# Substitutions in a nanobody against a DUF952 domain-containing protein

Our target was a DUF952 domain-containing protein from Beutenbergiaceae.

Target sequence: MRGTVWHLALADDWALAQRLGAYAMSTRGARLADVGFVHASSADQVDGVANAFYADLASEGAVALEIDADVLAGEGIACVLEPGDPRDQTSQRFPHVYGEVPVEAVRRALPWRGTLTATLGG

Starting nanobody, numbered sequentially rather than by an antibody scheme: QVQLVESGGGSVQAGGSLRLSCAASGSTLSKYSVGWFRQAPGKEREGVAALDYRAGTTYYADSVKGRFTVSLDNAKNTVYLQMNSLKPEDTALYYCAAGRIVGNALSRPPAYVYWGQGTQVTVSA

Predicted structure:
């Protein structure tokens, strides 16, 4: 994939990534090393992911990461659309980032405000 | 930006050996996990062997364990696949691939960003 993909991160995980230089979580509470990729979203998928998995953290502990997939490609990190449920090849496809996300690939880290539109200020 | 060129393929009788090479340019291979993949006619591409860039951990498909060895020569910026005790079932087009993959990705060809064009291995009965 090219262009922009999004990731909802726990604030503490993003703070750690800024200290270390790279973000290494797949989904909430799941490490990249265990899952194999960082689970990401297109812009139109972010709200659904937030509602399904982050509803309890919308105002206190989540950050929307705006990730530049072209920067990922330049670092040798694949971002691939794949089924969200590996057991169901017809399930909705999501961007999977096969590697740590360098902080330089994150254009903006925005406190999550319940929807992507609200988070972007619009 | 990384170019990968495989060599060392060819024809060999069953029980023989071949060493495949994957020479890289444009960047240092030690920055990347490197995988060897193969595809036989009419079959899906499968992971054969991989070398994790972080700890140097090697991974092998069950079908090749004990017969194949992956290694990296940093000075030559080249990854090798030593293939011993070759069987007709090893006949395939072999690809070298590289990426910043974390963990074991033998079953995940899409996780690799850079790919060679492949080198043919043919094992006669």
């Amino acid at each position: 994939m090219r262009g922009t993909v999004w990731h909802l991160a726990l604030a503490d995980d993003w703070a750690l990534a800024q200290r270390l230089g790279a973000y290494a979580m797949s989904t909430r509470g799941a490490r990249l090393a265990d899952v194999g990729f960082v689970h990401a979203s297109s812009a139109d998928q972010v709200d659904g992911v937030a509602n399904a998995f982050y509803a309890d953290l919308a105002s206190e502990g989540a950050v929307a990461l705006e990730i530049d997939a072209d920067v990922l490609a330049g670092e040798g990190i694949a971002c691939v659309l794949e089924p969200g449920d590996p057991r169901d090849q017809t399930s909705q496809r999501f961007p999977h980032v096969y590697g740590e996300v360098p902080v330089e690939a994150v254009r903006r880290a925005l406190p999550w405000r319940g929807t992507l539109t609200a988070t972007l200020g619009g | 930006q990384v170019q990968l060129v495989e060599s060392g393929g060819g024809s060999v009788q069953a029980g023989g050996s071949l060493r495949l090479s994957c020479a890289a340019s444009g960047s240092t291979l030690s920055k990347y996990s490197v995988g060897w993949f193969r595809q036989a006619p009419g079959k899906e591409r499968e992971g054969v062997a991989a070398l994790d860039y972080r700890a140097g951990t090697t991974y092998y498909a069950d079908s090749v364990k004990g017969r194949f060895t992956v290694s990296l020569d940093n000075a030559k910026n080249t990854v090798y696949l030593q293939m011993n005790s070759l069987k007709p079932e090893d006949t395939a087009l072999y690809y070298c691939a590289a990426g910043r993959i974390v963990g074991n990705a033998l079953s995940r060809p899409p996780a690799y960003v850079y790919w060679g064009q492949g080198t043919q291995v043919t094992v006669s009965a």

Every structure and every effect on binding here was computed, not measured.

## Trial 1: P110V

We begin in the binder's CDR3 loop, where P110V replaced a proline resting against the target's Val80. The predicted binding outlook was strongly positive, and this variant became the incumbent, the design to beat. Val110 kept that contact and also reached the target's Tyr98. A branched, nonpolar side chain probably suited the aromatic ring, though releasing proline's backbone constraint may also have helped.

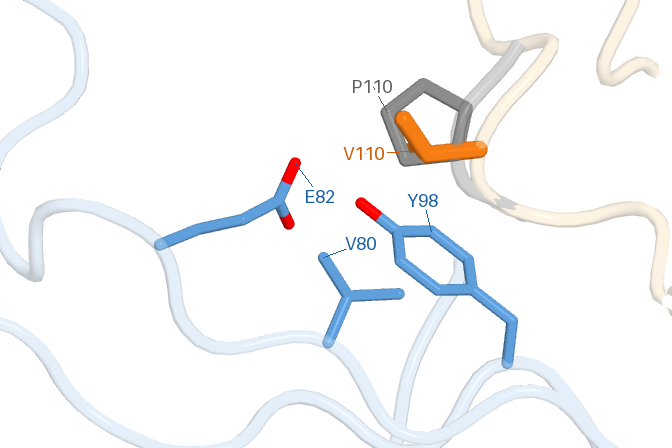
P110V beside target Val80, Glu82 and Tyr98, with the old side chain gray, the new one orange and target residues blue. The close-ups each come from a single predicted structure, whose polar contacts are dashed; only those that persist from model to model count as bonds in the text.

## Trial 2: Y114R

Further along CDR3, Y114R put arginine in place of a tyrosine that lay against the target's Gly76. The computed verdict was a loss, so the incumbent stayed. Arg114 found no lasting partner, and the binder's Val113 lost touch with target Ile77. Glycine leaves its backbone exposed, and a flat ring may have covered it better than a flexible, charged chain.

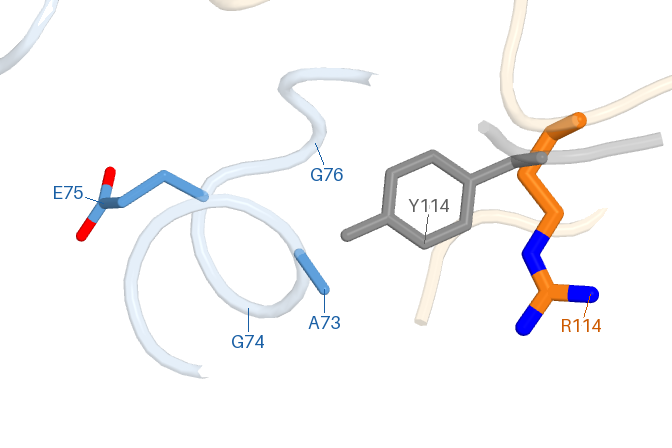
Y114R with target Ala73, Gly74, Glu75 and Gly76.

## Trial 3: I101V

Next, I101V shortened a CDR3 isoleucine that only grazed the target's Tyr98. Judged against the incumbent, it improved predicted binding and was carried forward. Val101 grazed Tyr98 just as lightly, so the contacts did not explain the gain.

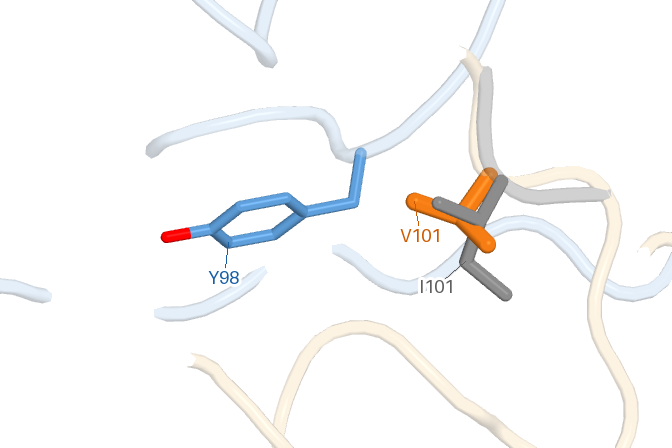
I101V with target Tyr98.

## Trial 4: R108F

At this stage, Arg108 in CDR3 leaned on the target's Phe37 and Tyr98, and R108F exchanged it for phenylalanine. As far as modelled binding went, the substitution was detrimental, and it was dropped. Phe108 held on to Tyr98 but lost Phe37. You might expect a ring to suit aromatic neighbours, but arginine's reach or charge apparently served better.

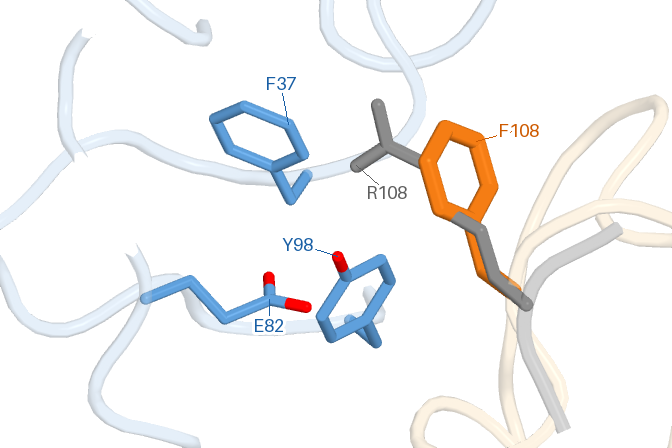
R108F with target Phe37, Glu82 and Tyr98.

## Trial 5: Y53M

Now to CDR2, where Y53M replaced a tyrosine that just brushed the target's Glu100. This variant was predicted to be a far weaker binder than the incumbent and was discarded. Met53 had no stable contact. Elsewhere, binder Val110 lost target Val80, although binder Arg100 gained a salt bridge to target Glu75. Those shifts suggest that the ring had helped to position CDR3.

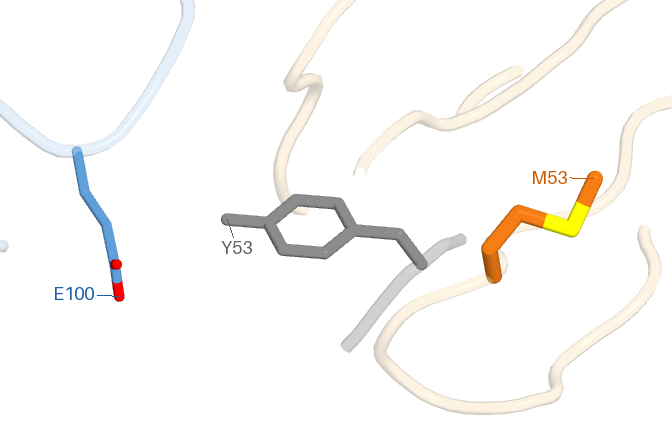
Y53M with target Glu100.

## Trial 6: N104P

Back in CDR3, N104P introduced proline where asparagine had made no consistent contact with the target. The computed outlook for binding was positive, and this became the new incumbent.

Pro104 settled against the target's Asp34 and Val35. Binder Ala105 now met target Gly36 and Tyr98, and binder Arg100 nestled against Gly76. In exchange, binder Val102 left Ala33, and Arg108 gave up its packing against Phe37 and Tyr98. Proline restricts the backbone, so it plausibly held the loop in a better-fitting shape.

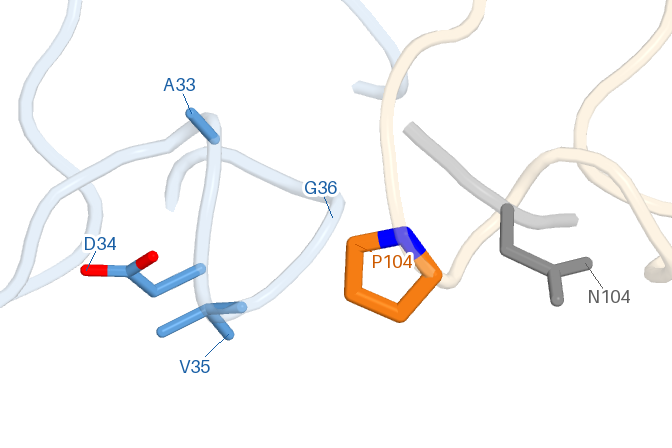
N104P with target Ala33, Asp34, Val35 and Gly36.

## Trial 7: G99M

G99M added a long side chain to a CDR3 glycine that scarcely reached the target's Gly76. The predicted verdict was a large loss, and glycine stayed. Met99 still only skimmed Gly76, while binder Val102 gained target Gly36 and binder Pro104 gained Ala33. Those contacts did not account for the loss. Perhaps the loop needed glycine's small size or its unusual backbone angles.

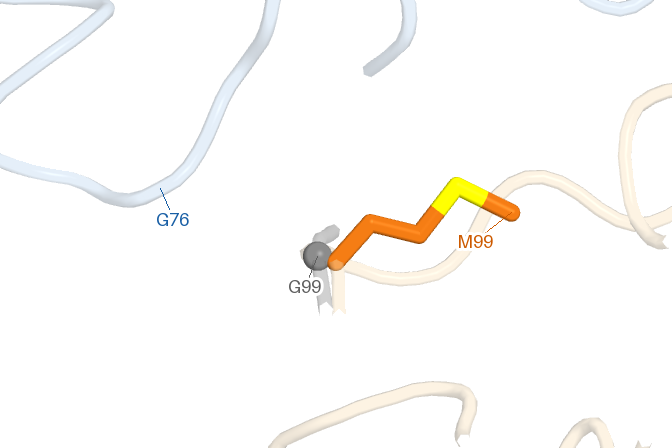
G99M with target Gly76.

## Trial 8: V113E

Val113 in CDR3 sat against the target's Gly76, Ile77 and Ala78, and V113E made it acidic. Compared with the incumbent, the substitution diminished predicted binding and was set aside. Glu113 touched Ala73 and Gly76 but not Ile77 or Ala78, and binder Arg100 lost its packing against Gly76. This largely nonpolar patch probably offered little to repay stripping water from a carboxylate.

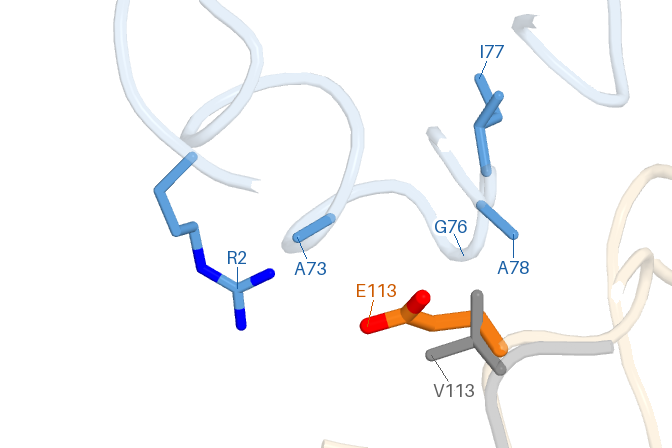
V113E with target Arg2, Ala73, Gly76, Ile77 and Ala78.

## Trial 9: V110R

V110R placed a long, positive side chain at the binder's Val110, which by now rested only on target Tyr98. For predicted binding, this was highly detrimental, and valine was retained.

Arg110 kept Tyr98 and formed a salt bridge with target Glu82. Binder Arg100 bridged to Glu75, and binder Val102 and Arg108 picked up Ala33. But Arg100 lost both its backbone hydrogen bond and its packing with target Gly76, and binder Pro104 lost Asp34. Fitting the arginine in seemingly displaced the loop, at a cost the new salt bridges could not cover.

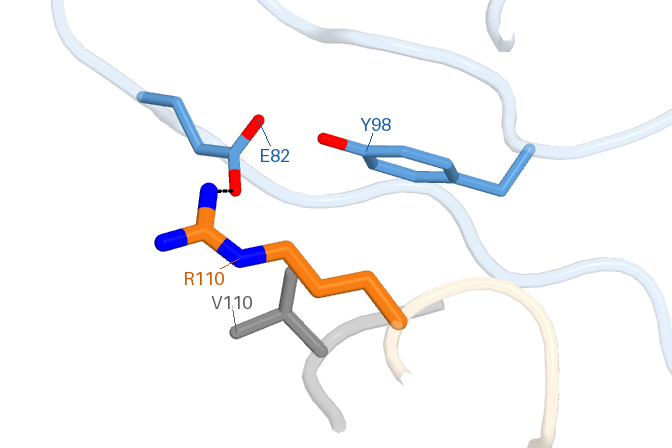
V110R with target Glu82 and Tyr98.

## Trial 10: P104K

With P104K, lysine replaced the CDR3 proline lying against the target's Asp34 and Val35. The variant was modelled as a much weaker binder than the incumbent and went no further. Lys104 touched Val35 and Gly36. Binder Ala105 came away from Gly36 and Tyr98, Arg108 traded a salt bridge with target Glu82 for contact with Phe37 and Tyr98, and Val102 regained Ala33. Without proline, the loop appeared to slip toward its earlier arrangement.

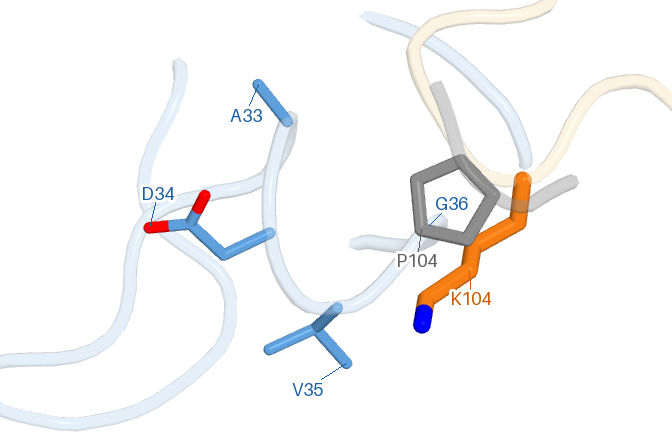
P104K with target Ala33, Asp34, Val35 and Gly36.

## Trial 11: V101G

V101G removed the side chain of the binder's Val101, which had only glancing contact with target Tyr98. The predicted binding outlook was neutral, so the incumbent stood. Gly101 made a backbone-to-backbone hydrogen bond with Tyr98, but the cost of a floppier loop may have cancelled any benefit.

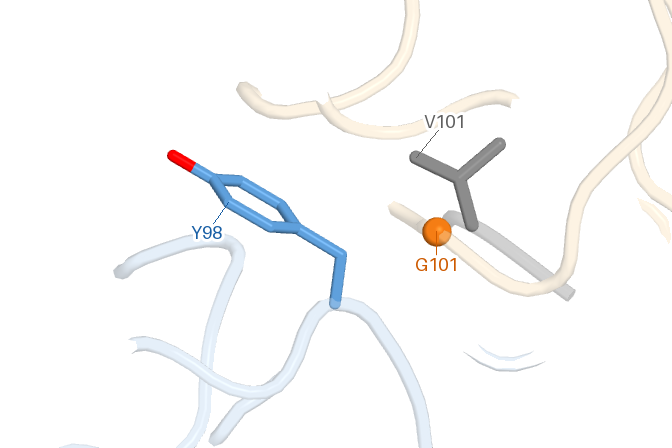
V101G with target Tyr98.

## Trial 12: Y53F

In CDR2, Y53F took just the hydroxyl off the tyrosine that brushed the target's Glu100. The computed verdict was neutral, and tyrosine remained. Phe53 had no persistent contact, and binder Arg100 lost its packing against target Gly76. Recall how poorly methionine fared here: the aromatic ring probably mattered more than the hydroxyl or the touch on Glu100.

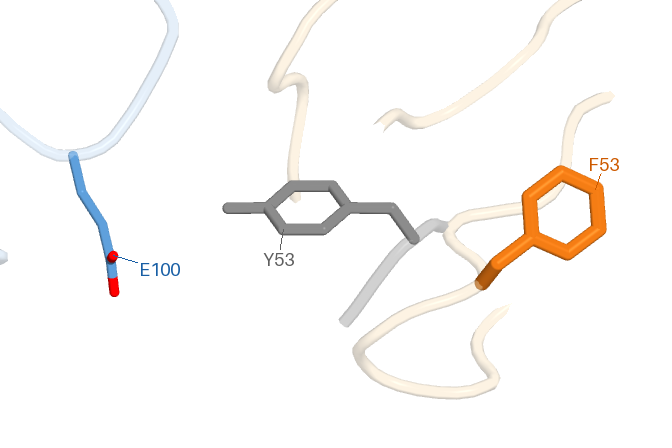
Y53F with target Glu100.

## Trial 13: V113I

V113I added a carbon to the CDR3 valine that covered the target's Gly76, Ile77 and Ala78. Set against the incumbent, it left predicted binding about the same and was not adopted. Ile113 kept Gly76 and Ala78 and swapped Ile77 for Ala73. Glutamate had also reached Ala73, so staying nonpolar and retaining Ala78 may have made the difference.

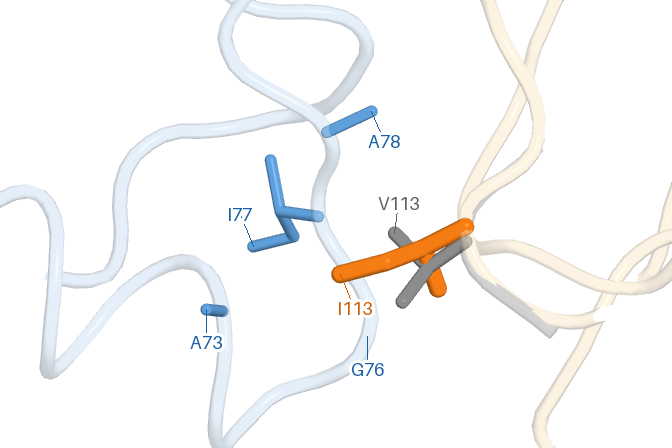
V113I with target Ala73, Gly76, Ile77 and Ala78.

## Trial 14: V101A

V101A trimmed the binder's Val101, at the fringe of target Tyr98, to a methyl group. In terms of expected binding, the substitution was neutral, and valine stayed. Ala101 still grazed Tyr98, while binder Arg100 lost its backbone hydrogen bond to target Gly76. That bond therefore looked dispensable here, and its loss alone was unlikely to explain V110R.

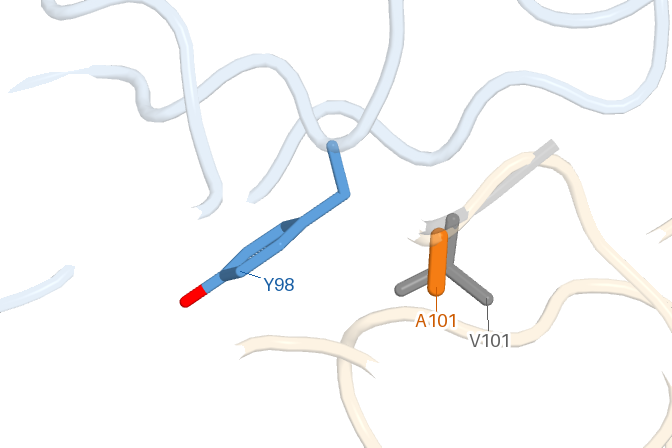
V101A with target Tyr98.

## Trial 15: P104Y

P104Y brought a bulky aromatic ring to the CDR3 position where proline met the target's Asp34 and Val35. This variant was a weaker predicted binder than the incumbent and was not kept. Tyr104 made no sustained contact, and binder Ala105 again lost Gly36 and Tyr98. Binder Arg108 left Glu82, instead touching Tyr98 and hydrogen-bonding to the backbone of Val35. Lysine had caused similar losses with very different chemistry, which pointed to the missing proline as the likely cause.

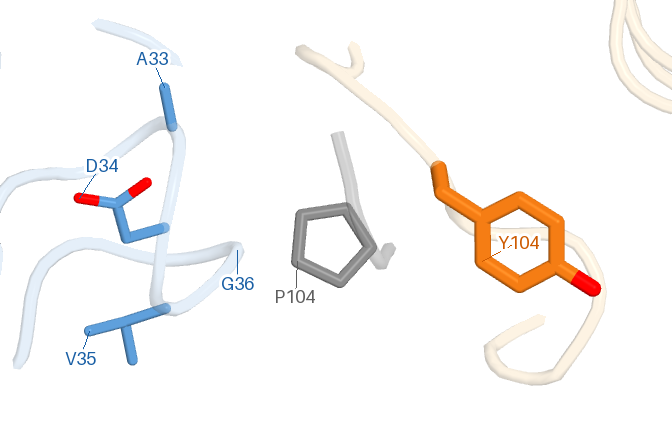
P104Y with target Ala33, Asp34, Val35 and Gly36.

## P110V, I101V and N104P together

The best design overall carried these three substitutions. Its predicted binding was far better than that of the starting nanobody, and its interface was modelled with confidence.

Final sequence: QVQLVESGGGSVQAGGSLRLSCAASGSTLSKYSVGWFRQAPGKEREGVAALDYRAGTTYYADSVKGRFTVSLDNAKNTVYLQMNSLKPEDTALYYCAAGRVVGPALSRPVAYVYWGQGTQVTVSA

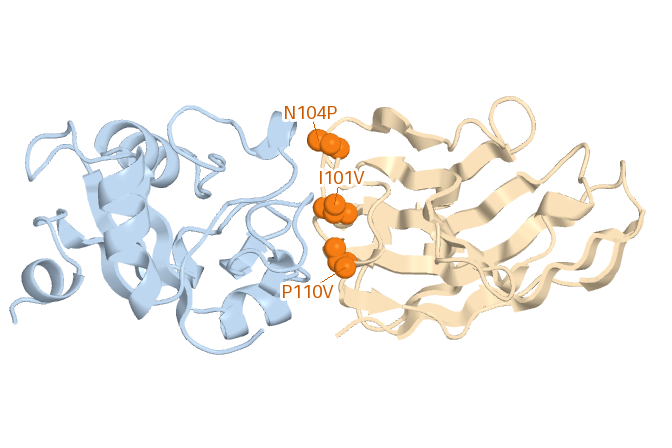
The whole final complex, target pale blue and binder pale orange, with the side chains changed by P110V, I101V and N104P as orange spheres.

So what did this target want? The predictions favored an interface carried by CDR3. Binder Ala105, Val110 and Ala111 gathered around target Tyr98, while Arg108 hydrogen-bonded to it and formed a salt bridge with Glu82. Binder Val102 met target Leu32, and Pro104 met Asp34 and Val35. Binder Arg100, Val113 and Tyr114 covered the target loop from Gly76 to Ala78.

For the binder's side chains, the predictions favored compact, nonpolar valine at 110, proline at 104, and valine or isoleucine at 113. They favored keeping glycine at 99, arginine at 108, tyrosine at 114 and an aromatic ring at 53. At 101, valine beat isoleucine, and smaller residues did about as well as valine.

They argued against bulk at 99, losing the ring at 53, phenylalanine at 108, tyrosine at 104, and the charged residues tried at 104, 110, 113 and 114, even when a new salt bridge came with the change.